Tuning a nanobody against an actinomycete glutaredoxin family protein

The target was a glutaredoxin family protein from Actinomycetes, or possibly one domain of it. The site was a patch of strands, helices and loops where hydrophobic side chains sat among charged ones. The binder was a nanobody (VHH), numbered here sequentially rather than by an antibody scheme. Every complex was a computed model and every binding outcome a prediction drawn from it, with nothing measured.

Target sequence: MGNVSATQKTPVVTLMTRAGCPSCATAQTALEAILADYGLTLQVHDVDQLAGDGDPQPRAEYGDRVPVILLDGAEHGYWEVDEDRLRADLHARR

Starting nanobody: QVQLVESGGGLVQAGGSLRLSCAVSGRVISLYAHGWFRQAPGKEREFVAGIRAFSGRTYVADSAKGRFTISRDNAKNSVYLQMDSLKPEDTALYYCAADVANTLYDVIRDGAYDYWGQGTQVTVSS

Co-folded model of the target and the binder:
Amino acid sequence: MGNVSATQKTPVVTLMTRAGCPSCATAQTALEAILADYGLTLQVHDVDQLAGDGDPQPRAEYGDRVPVILLDGAEHGYWEVDEDRLRADLHARR
Amino acid sequence: QVQLVESGGGLVQAGGSLRLSCAVSGRVISLYAHGWFRQAPGKEREFVAGIRAFSGRTYVADSAKGRFTISRDNAKNSVYLQMDSLKPEDTALYYCAADVANTLYDVIRDGAYDYWGQGTQVTVSS
């Protein structure tokens, strides 16, 4: 059981992806491995699927640059995972 | 960072309806869960309704179930609270809140939200 109180925030890492994207698959695998060390689950969203479900904004913002990695809603990187920087930012949030 | 501005509050007779709007700054509002909270004078702020990031699954407090509906219009960068069958006990300052947190517990707790509007007053007279 985590020590998360009502005032503490669990960081949220999000990957924007699309089908048929080998670099997206590589990034997802890397992120899942990193996040496992922190007990975190990666949030994965396909920009084309979201647009087809009525939400085209993620595709408009991120679709040309997938894979896009977000930390707490802010863009953290794209194409490749910067493992050292991501781990540093996750540690800073404790 | 996201800014939130509530509107649509006012004075309404019991049994009436109001629609609150929350204008959300930013390019992709579906990244965020949103919540409506309310606070009457001398009382703790309480959860009213929430909507999850992306999926848009909604949750409504027991006190408002069947009467209030939360919705999101991504094209208009807005979140709404439709309030029907209003009662005097619904009188409060209503706040819109947003955060990236996406669990049920996070949606219903005010401590899980980093971004808050200034509130819009709803007054229900008998």

In the starting model, the binder's CDR1 lay against target Asp55, Pro58, Glu61, Tyr62 and Leu70. Phe54 in its CDR2 covered a largely hydrophobic patch, and its framework Asn74 hydrogen bonded to target Asp55 and Gln57. Its CDR3 reached target Lys9, Val12 and Asp72. All mutations below were in the binder, and each mutant was built on and compared with the best design so far, called the reference.

1. Arg27Tyr/Ser30Tyr/Asn102Ala/Asp114Glu. In CDR1, Arg27 had formed a salt bridge with target Glu61, and Ser30 a hydrogen bond with target Asp55. In CDR3, Asn102 had grazed target Gln43, and Asp114 had paired with target Lys9. The predicted result was a large loss of binding. The mutant could not be placed reliably on the target. Losing the arginine's charge and putting a ring in place of serine were both plausible causes, but the mutations could not be separated.

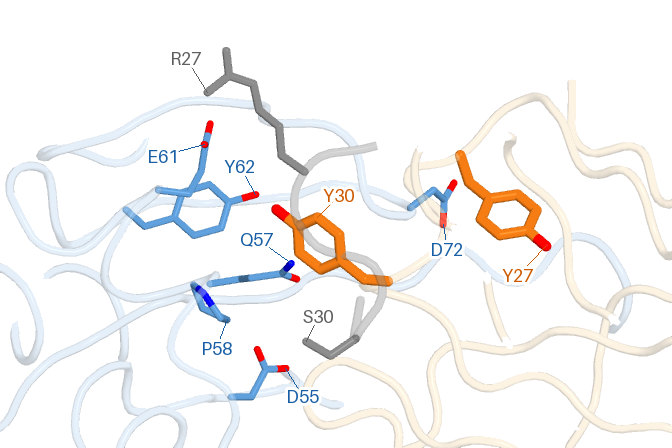
Ser30Tyr and Arg27Tyr near target Asp55, Glu61 and Tyr62, with old side chains in gray, new ones in orange and target residues in blue. Only one of the repeated predictions is pictured each time, with dashes for its possible hydrogen bonds; the text counts only contacts that most of the models share.

2. Arg57Thr. This CDR2 arginine had made no lasting contact with the target. Following the mutation, the target was predicted to be bound better than by the reference. Thr57 made no lasting contact either, so the interface did not explain the gain. A short, beta-branched residue may have suited the local backbone better. This mutant became the reference.

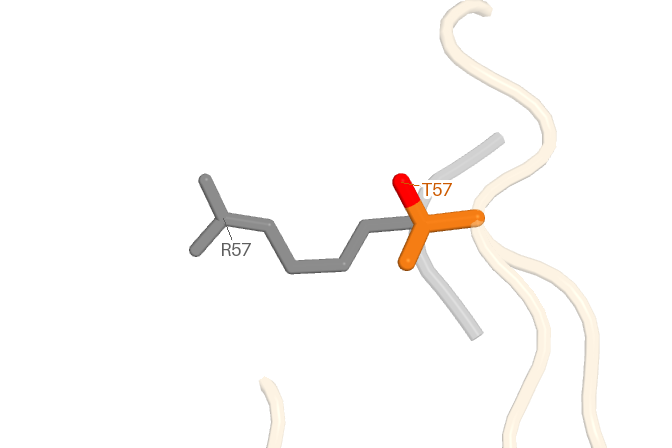
Arg57Thr, with no target residue close enough to be drawn.

3. Ser30Arg/Leu31Phe/Asp114Trp. Ser30 had hydrogen bonded to target Asp55, its CDR1 neighbor Leu31 had rested on target Leu70, and Asp114 had paired with target Lys9. The set was predicted to strongly disfavor complex formation, and no dependable pose emerged. Arginine can pair with aspartate in principle, but all three replacements were bulkier, so crowding was a reasonable suspect.

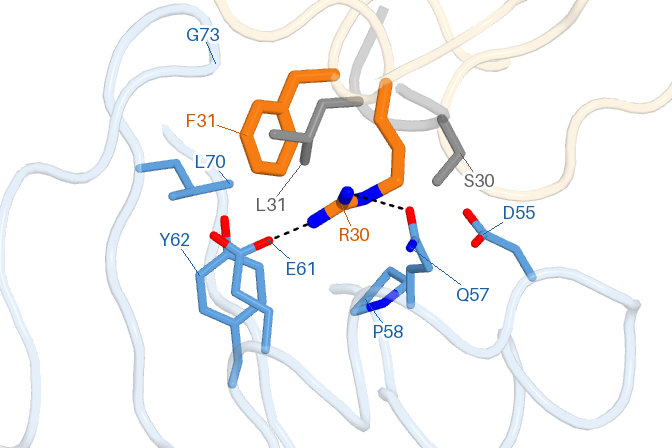
Leu31Phe and Ser30Arg near target Asp55, Tyr62 and Leu70.

4. Arg27Asn/Tyr32His/Ala112Gly. Besides the Arg27 salt bridge to target Glu61, this involved Tyr32 in CDR1, which had brushed target Gly73, and Ala112 in CDR3, which had a backbone hydrogen bond with target Lys9. The binder bearing these mutations fell far below the reference in predicted binding. Its placement was uncertain. A backbone bond need not depend on the side chain, which made the CDR1 changes the likelier culprits.

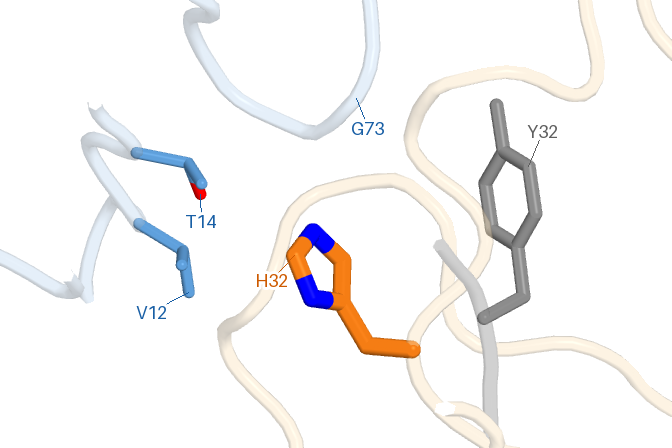
Tyr32His laid onto the reference pose, near target Val12, Thr14 and Gly73.

5. Val28Ala. This CDR1 valine had nestled against Pro58, Glu61 and Tyr62 on a target helix. The mutant's predicted engagement with the target faded sharply, and the model no longer settled on a credible pose. Alanine lacks valine's two branching methyl groups, which had probably filled the space beside the proline and tyrosine rings. As a lone mutation, this was good evidence for a hydrophobic anchor.

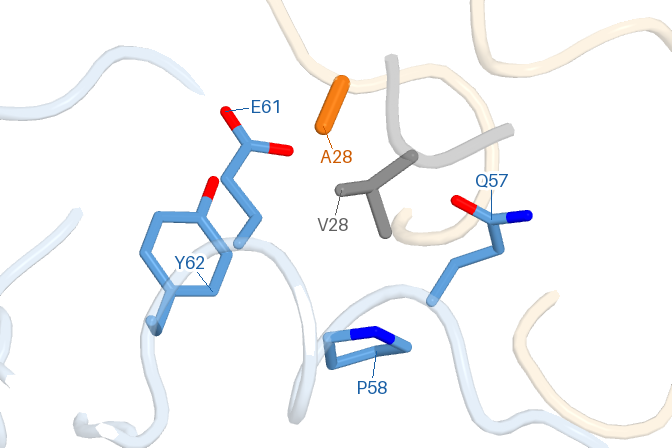
Val28Ala beside target Gln57, Pro58, Glu61 and Tyr62.

6. Arg27His/Tyr32Arg/Phe54Trp/Asp99Thr. Arg27 and Asp99 (CDR3) had made salt bridges with target Glu61 and Lys9, respectively. Tyr32 had skimmed target Gly73, and Phe54 had lain across target Met16, His45 and Leu50. In this binder, the mutations greatly reduced predicted binding and left no trustworthy pose. Charge pairing and aromatic packing had changed together, so no single cause stood out.

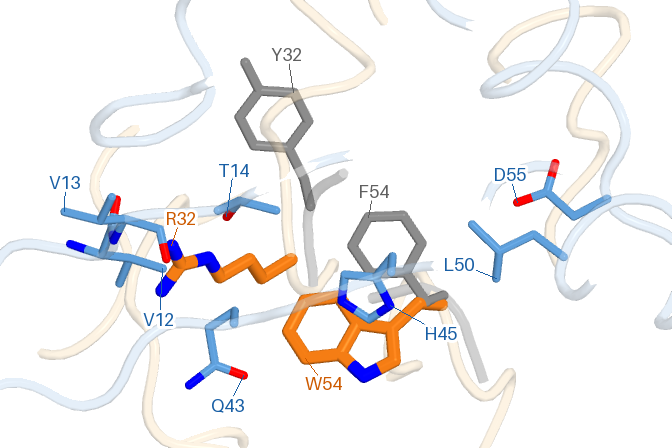
Phe54Trp and Tyr32Arg laid onto the reference pose, near target Thr14, His45 and Leu50.

7. Asn102Thr/Thr103Asp/Gly111Asp/Ala112Gly. Of these CDR3 residues, only Ala112 had held a steady contact, its backbone hydrogen bond with target Lys9. The prediction for this set was a gain. Gly112 kept that bond, Asp111 made slight contact with the same lysine, and Thr102 and Asp103 found no regular partner. Extra negative charge near the lysine or a better loop shape might have helped, though the contacts changed too little to say. All four mutations entered the reference.

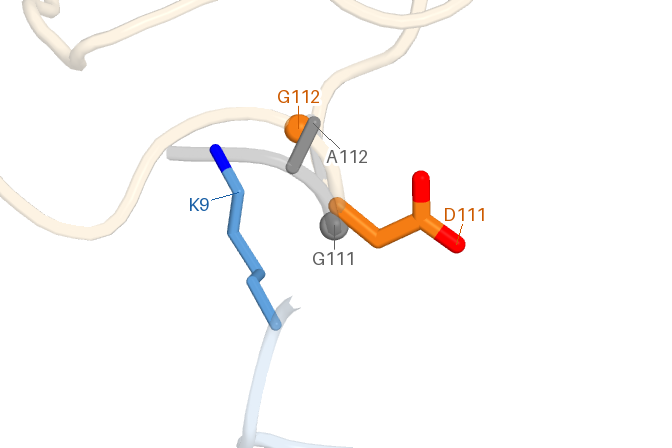
Ala112Gly and Gly111Asp near target Lys9.

8. Thr102Asn. This restored the original residue where threonine had shown no steady target contact. With the reversion, the target was expected to be bound worse than by the reference. Asn102 grazed target Gln43 and the binder's Val28 added packing on target Gln57, so the contacts did not account for the drop. Threonine's branching may have helped shape CDR3, and it stayed.

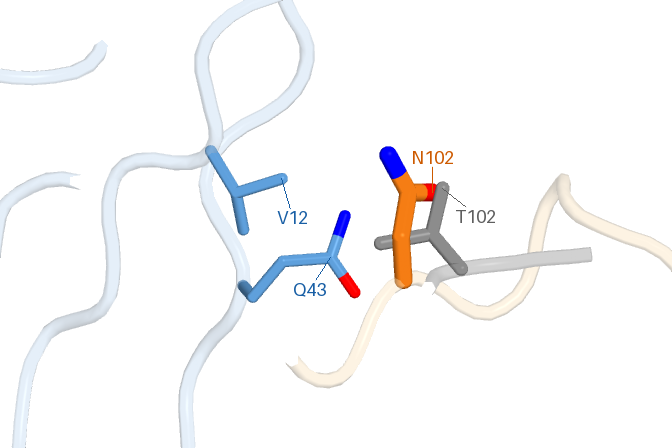
Thr102Asn near target Val12 and Gln43.

9. Leu31Tyr/Asp99Glu/Val100Trp/Thr102Tyr. Leu31 had sat on target Leu70, Asp99 had paired with target Lys9, and Val100 in CDR3 had leaned on target Val12 and Asp72. Thr102 had lacked a steady partner. The combination was predicted to weigh heavily against complex formation, and no convincing binding mode appeared. Every side chain grew, and the aromatic rings may not have fitted where leucine and valine had.

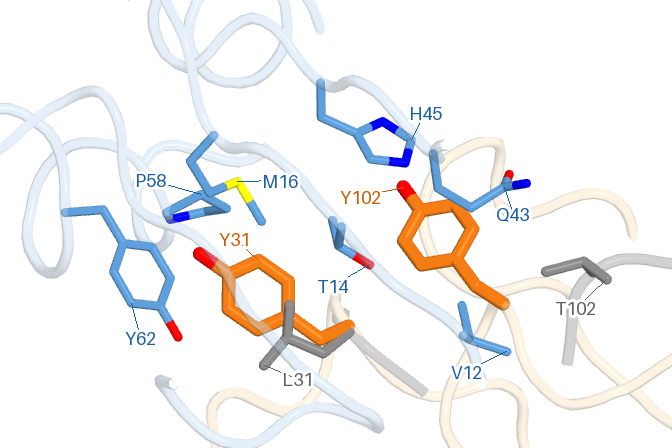
Thr102Tyr and Leu31Tyr laid onto the reference pose, near target Val12, Gln43 and Tyr62.

10. Ile29Leu/Ser30Thr/Leu31Phe. These consecutive CDR1 residues had, in order, brushed target Gln57, hydrogen bonded to target Asp55 and packed against target Leu70. The binder carrying them badly underperformed the reference in the prediction and had no reliable pose. The changes were chemically mild, and threonine even kept a hydroxyl, which suggested that exact shape mattered along this stretch.

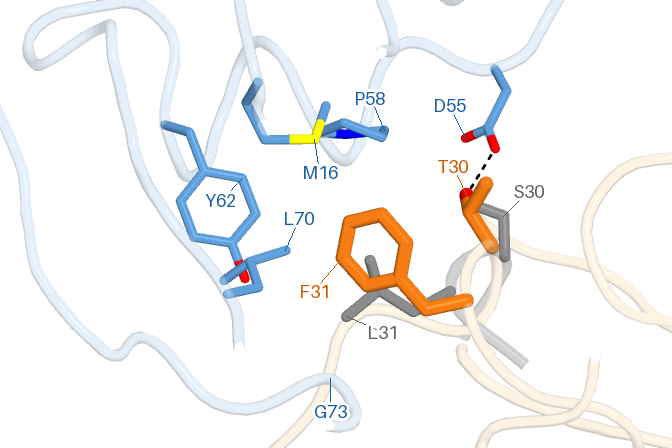
Leu31Phe and Ser30Thr near target Asp55, Pro58 and Leu70.

11. Arg27Ile/Phe54Trp/Thr102Lys/Asp114Glu. Arg27 had paired with target Glu61, and Phe54 had covered target Met16, His45 and Leu50. Thr102 had no consistent contact, and Asp114 by now only grazed target Lys9. Predicted engagement with the target fell steeply, with the pose unresolved. Like mutant 6, this one replaced the arginine and enlarged the phenylalanine together, so either could have been responsible, as could the other changes.

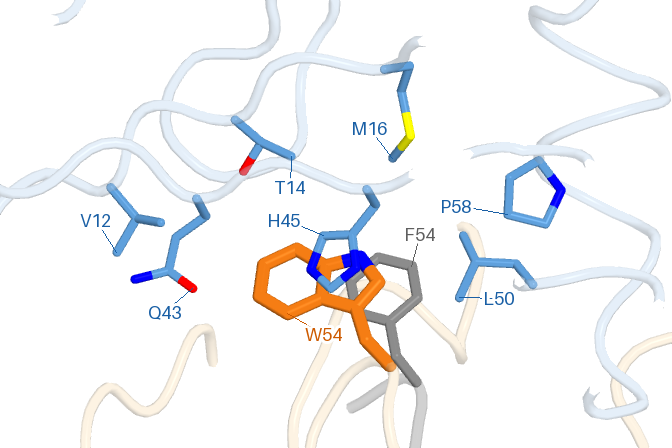
Phe54Trp near target Met16, His45, Leu50 and Pro58.

12. Tyr32Leu. The tyrosine had made only glancing contact with target Gly73. In this binder, the mutation cut predicted binding severely. Leu32 had no steady contact, and the binder's Arg27 left target Glu61 for Gly73 and Ala74, hydrogen bonding to the glycine's backbone. The binder's Val28 also came off target Pro58. The tyrosine had probably been holding CDR1 in position, a role its own contacts did not reveal.

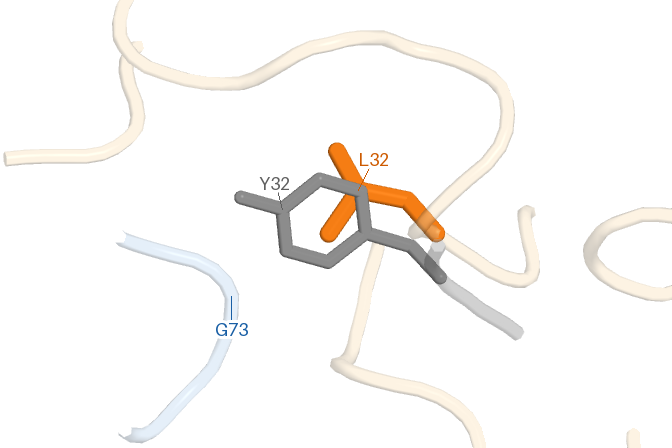
Tyr32Leu near target Gly73.

13. Ser30Tyr. Tested alone this time, the mutation replaced the serine that had hydrogen bonded to target Asp55. The predicted effect was a large loss. Tyr30 packed against target Gln57, Pro58 and Tyr62, but the pose shifted, separating binder Arg27 from target Glu61 and binder Val28 from target Pro58. The ring apparently competed for the valine's surface, and its new packing did not repay what it displaced.

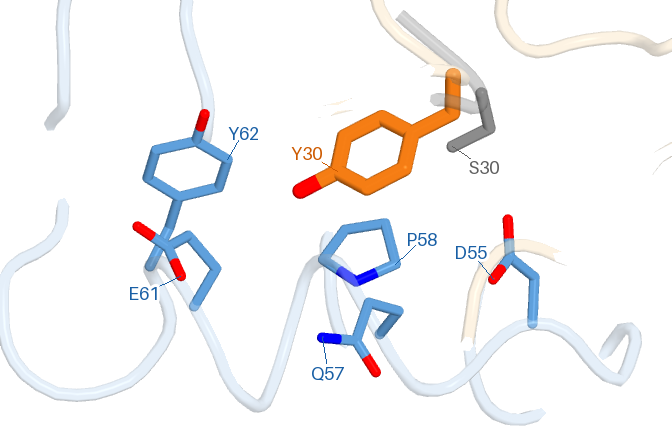
Ser30Tyr near target Asp55, Gln57, Pro58 and Tyr62.

14. Val28Ile/Thr57Arg/Thr102Asn/Gly112Asp. Val28 had packed on target Pro58, Glu61 and Tyr62, and Gly112 had a backbone bond with target Lys9. Neither threonine had a steady contact. After these mutations, the target was predicted to be bound far worse than by the reference. Ile28 touched target Gln57 and Glu61 instead of the two rings, binder Arg27 lost its salt bridge, Arg57 stayed out of contact, and Asp112 only grazed the lysine. Asn102 did pack on target Val12, and both it and the backbone of binder Asp103 hydrogen bonded to target Gln43. Disturbed CDR1 packing may have outweighed those additions, although the set also undid two favorable substitutions.

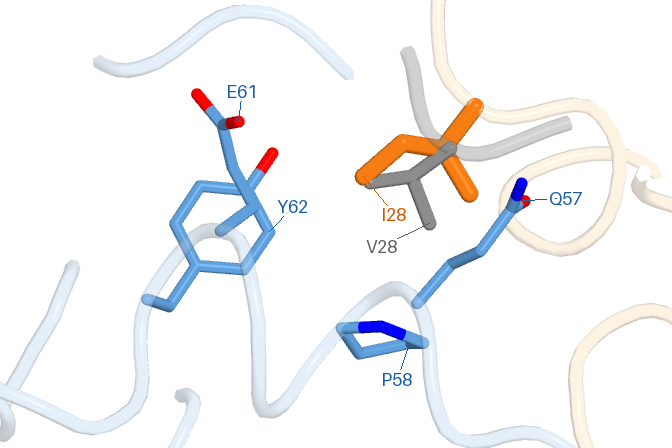
Val28Ile beside target Gln57, Pro58, Glu61 and Tyr62.

15. Asp99Arg/Asp111Gly/Gly112Tyr. All three CDR3 residues had met target Lys9: Asp99 by a salt bridge, Asp111 lightly, and Gly112 through a backbone hydrogen bond. The set was predicted to favor complex formation. None of the new residues held a steady contact, and the binder's Asn74 lost its hydrogen bonds to target Asp55 and Gln57. However, binder Val28 gained packing on target Gln57, Phe54 reached target Pro58, and Asp103 made a backbone hydrogen bond with target Gln43. Releasing the lysine may have let the binder seat better elsewhere, though no one mutation could be credited. This became the reference.

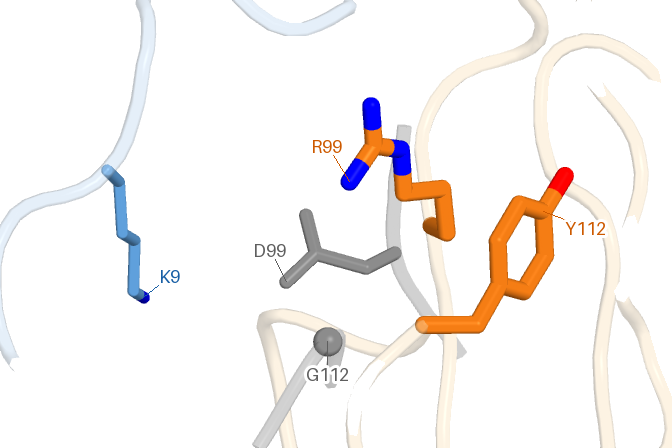
Asp99Arg and Gly112Tyr near target Lys9.

16. Thr102Asn/Arg109Glu/Asp114Ala. In the current reference, Thr102 had packed on target Val12 and Gln43, while Asp114 had lain against target Lys9 with a backbone hydrogen bond. Arg109, also in CDR3, had no steady contact. The binder bearing this set trailed the reference by a wide predicted margin. Asn102 kept only the valine contact, Ala114 scarcely reached the lysine, Glu109 found no partner, and binder Phe54 slipped off target Pro58. The asparagine fitted the loss in mutant 8, but the other mutations could have contributed too.

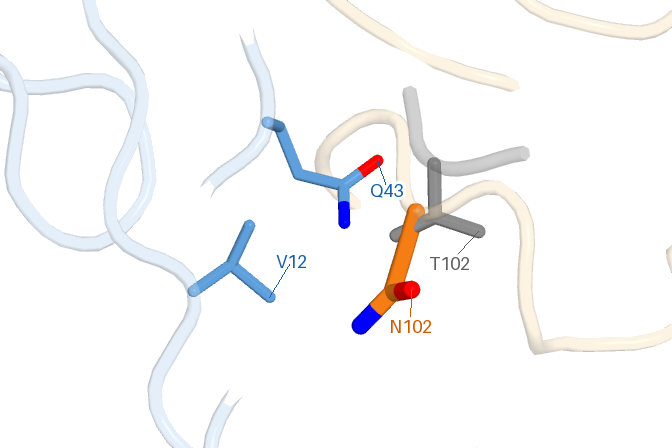
Thr102Asn beside target Val12 and Gln43.

The best design overall was mutant 15, which differed from the start by Arg57Thr/Asp99Arg/Asn102Thr/Thr103Asp/Ala112Tyr. Its predicted binding was far better than the starting nanobody's, and its interface was modeled with confidence.

Final nanobody: QVQLVESGGGLVQAGGSLRLSCAVSGRVISLYAHGWFRQAPGKEREFVAGIRAFSGTTYVADSAKGRFTISRDNAKNSVYLQMDSLKPEDTALYYCAARVATDLYDVIRDGYYDYWGQGTQVTVSS

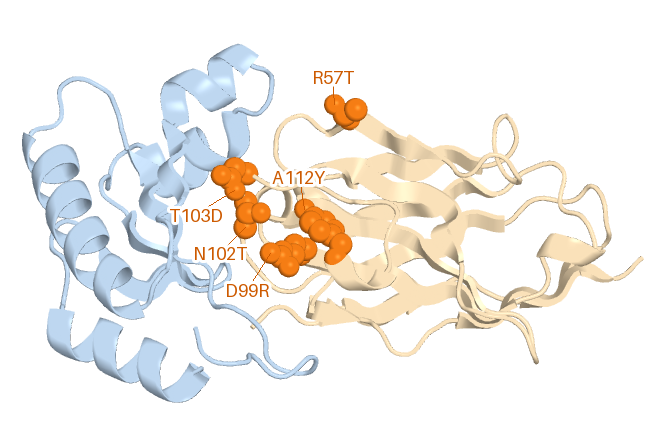
The whole final complex, with the target in pale blue, the binder in pale orange and side chains that differ from the start as orange spheres.

For this target, the predictions favored leaving CDR1 intact. The clearest needs were valine at binder position 28 against target Pro58 and Tyr62, a small hydroxyl side chain at 30 for target Asp55, and tyrosine at 32, probably as a support. Binder Arg27 on target Glu61, Leu31 on target Leu70, Phe54 on target His45, Leu50 and Pro58, and Val100 on target Val12 and Asp72 also carried the interface, although they were only ever mutated alongside other residues.

The predicted gains came from CDR2 and CDR3 positions outside that core. Threonine was preferred over arginine at binder position 57 and over asparagine at 102. Binder Asp103 and Asp114 ended up with backbone hydrogen bonds to target Gln43 and Lys9, respectively, while a salt bridge to that lysine appeared dispensable. The predictions argued against shrinking binder Val28, putting bulky rings in place of compact contact residues, and accepting new contacts that pulled CDR1 off the target helix.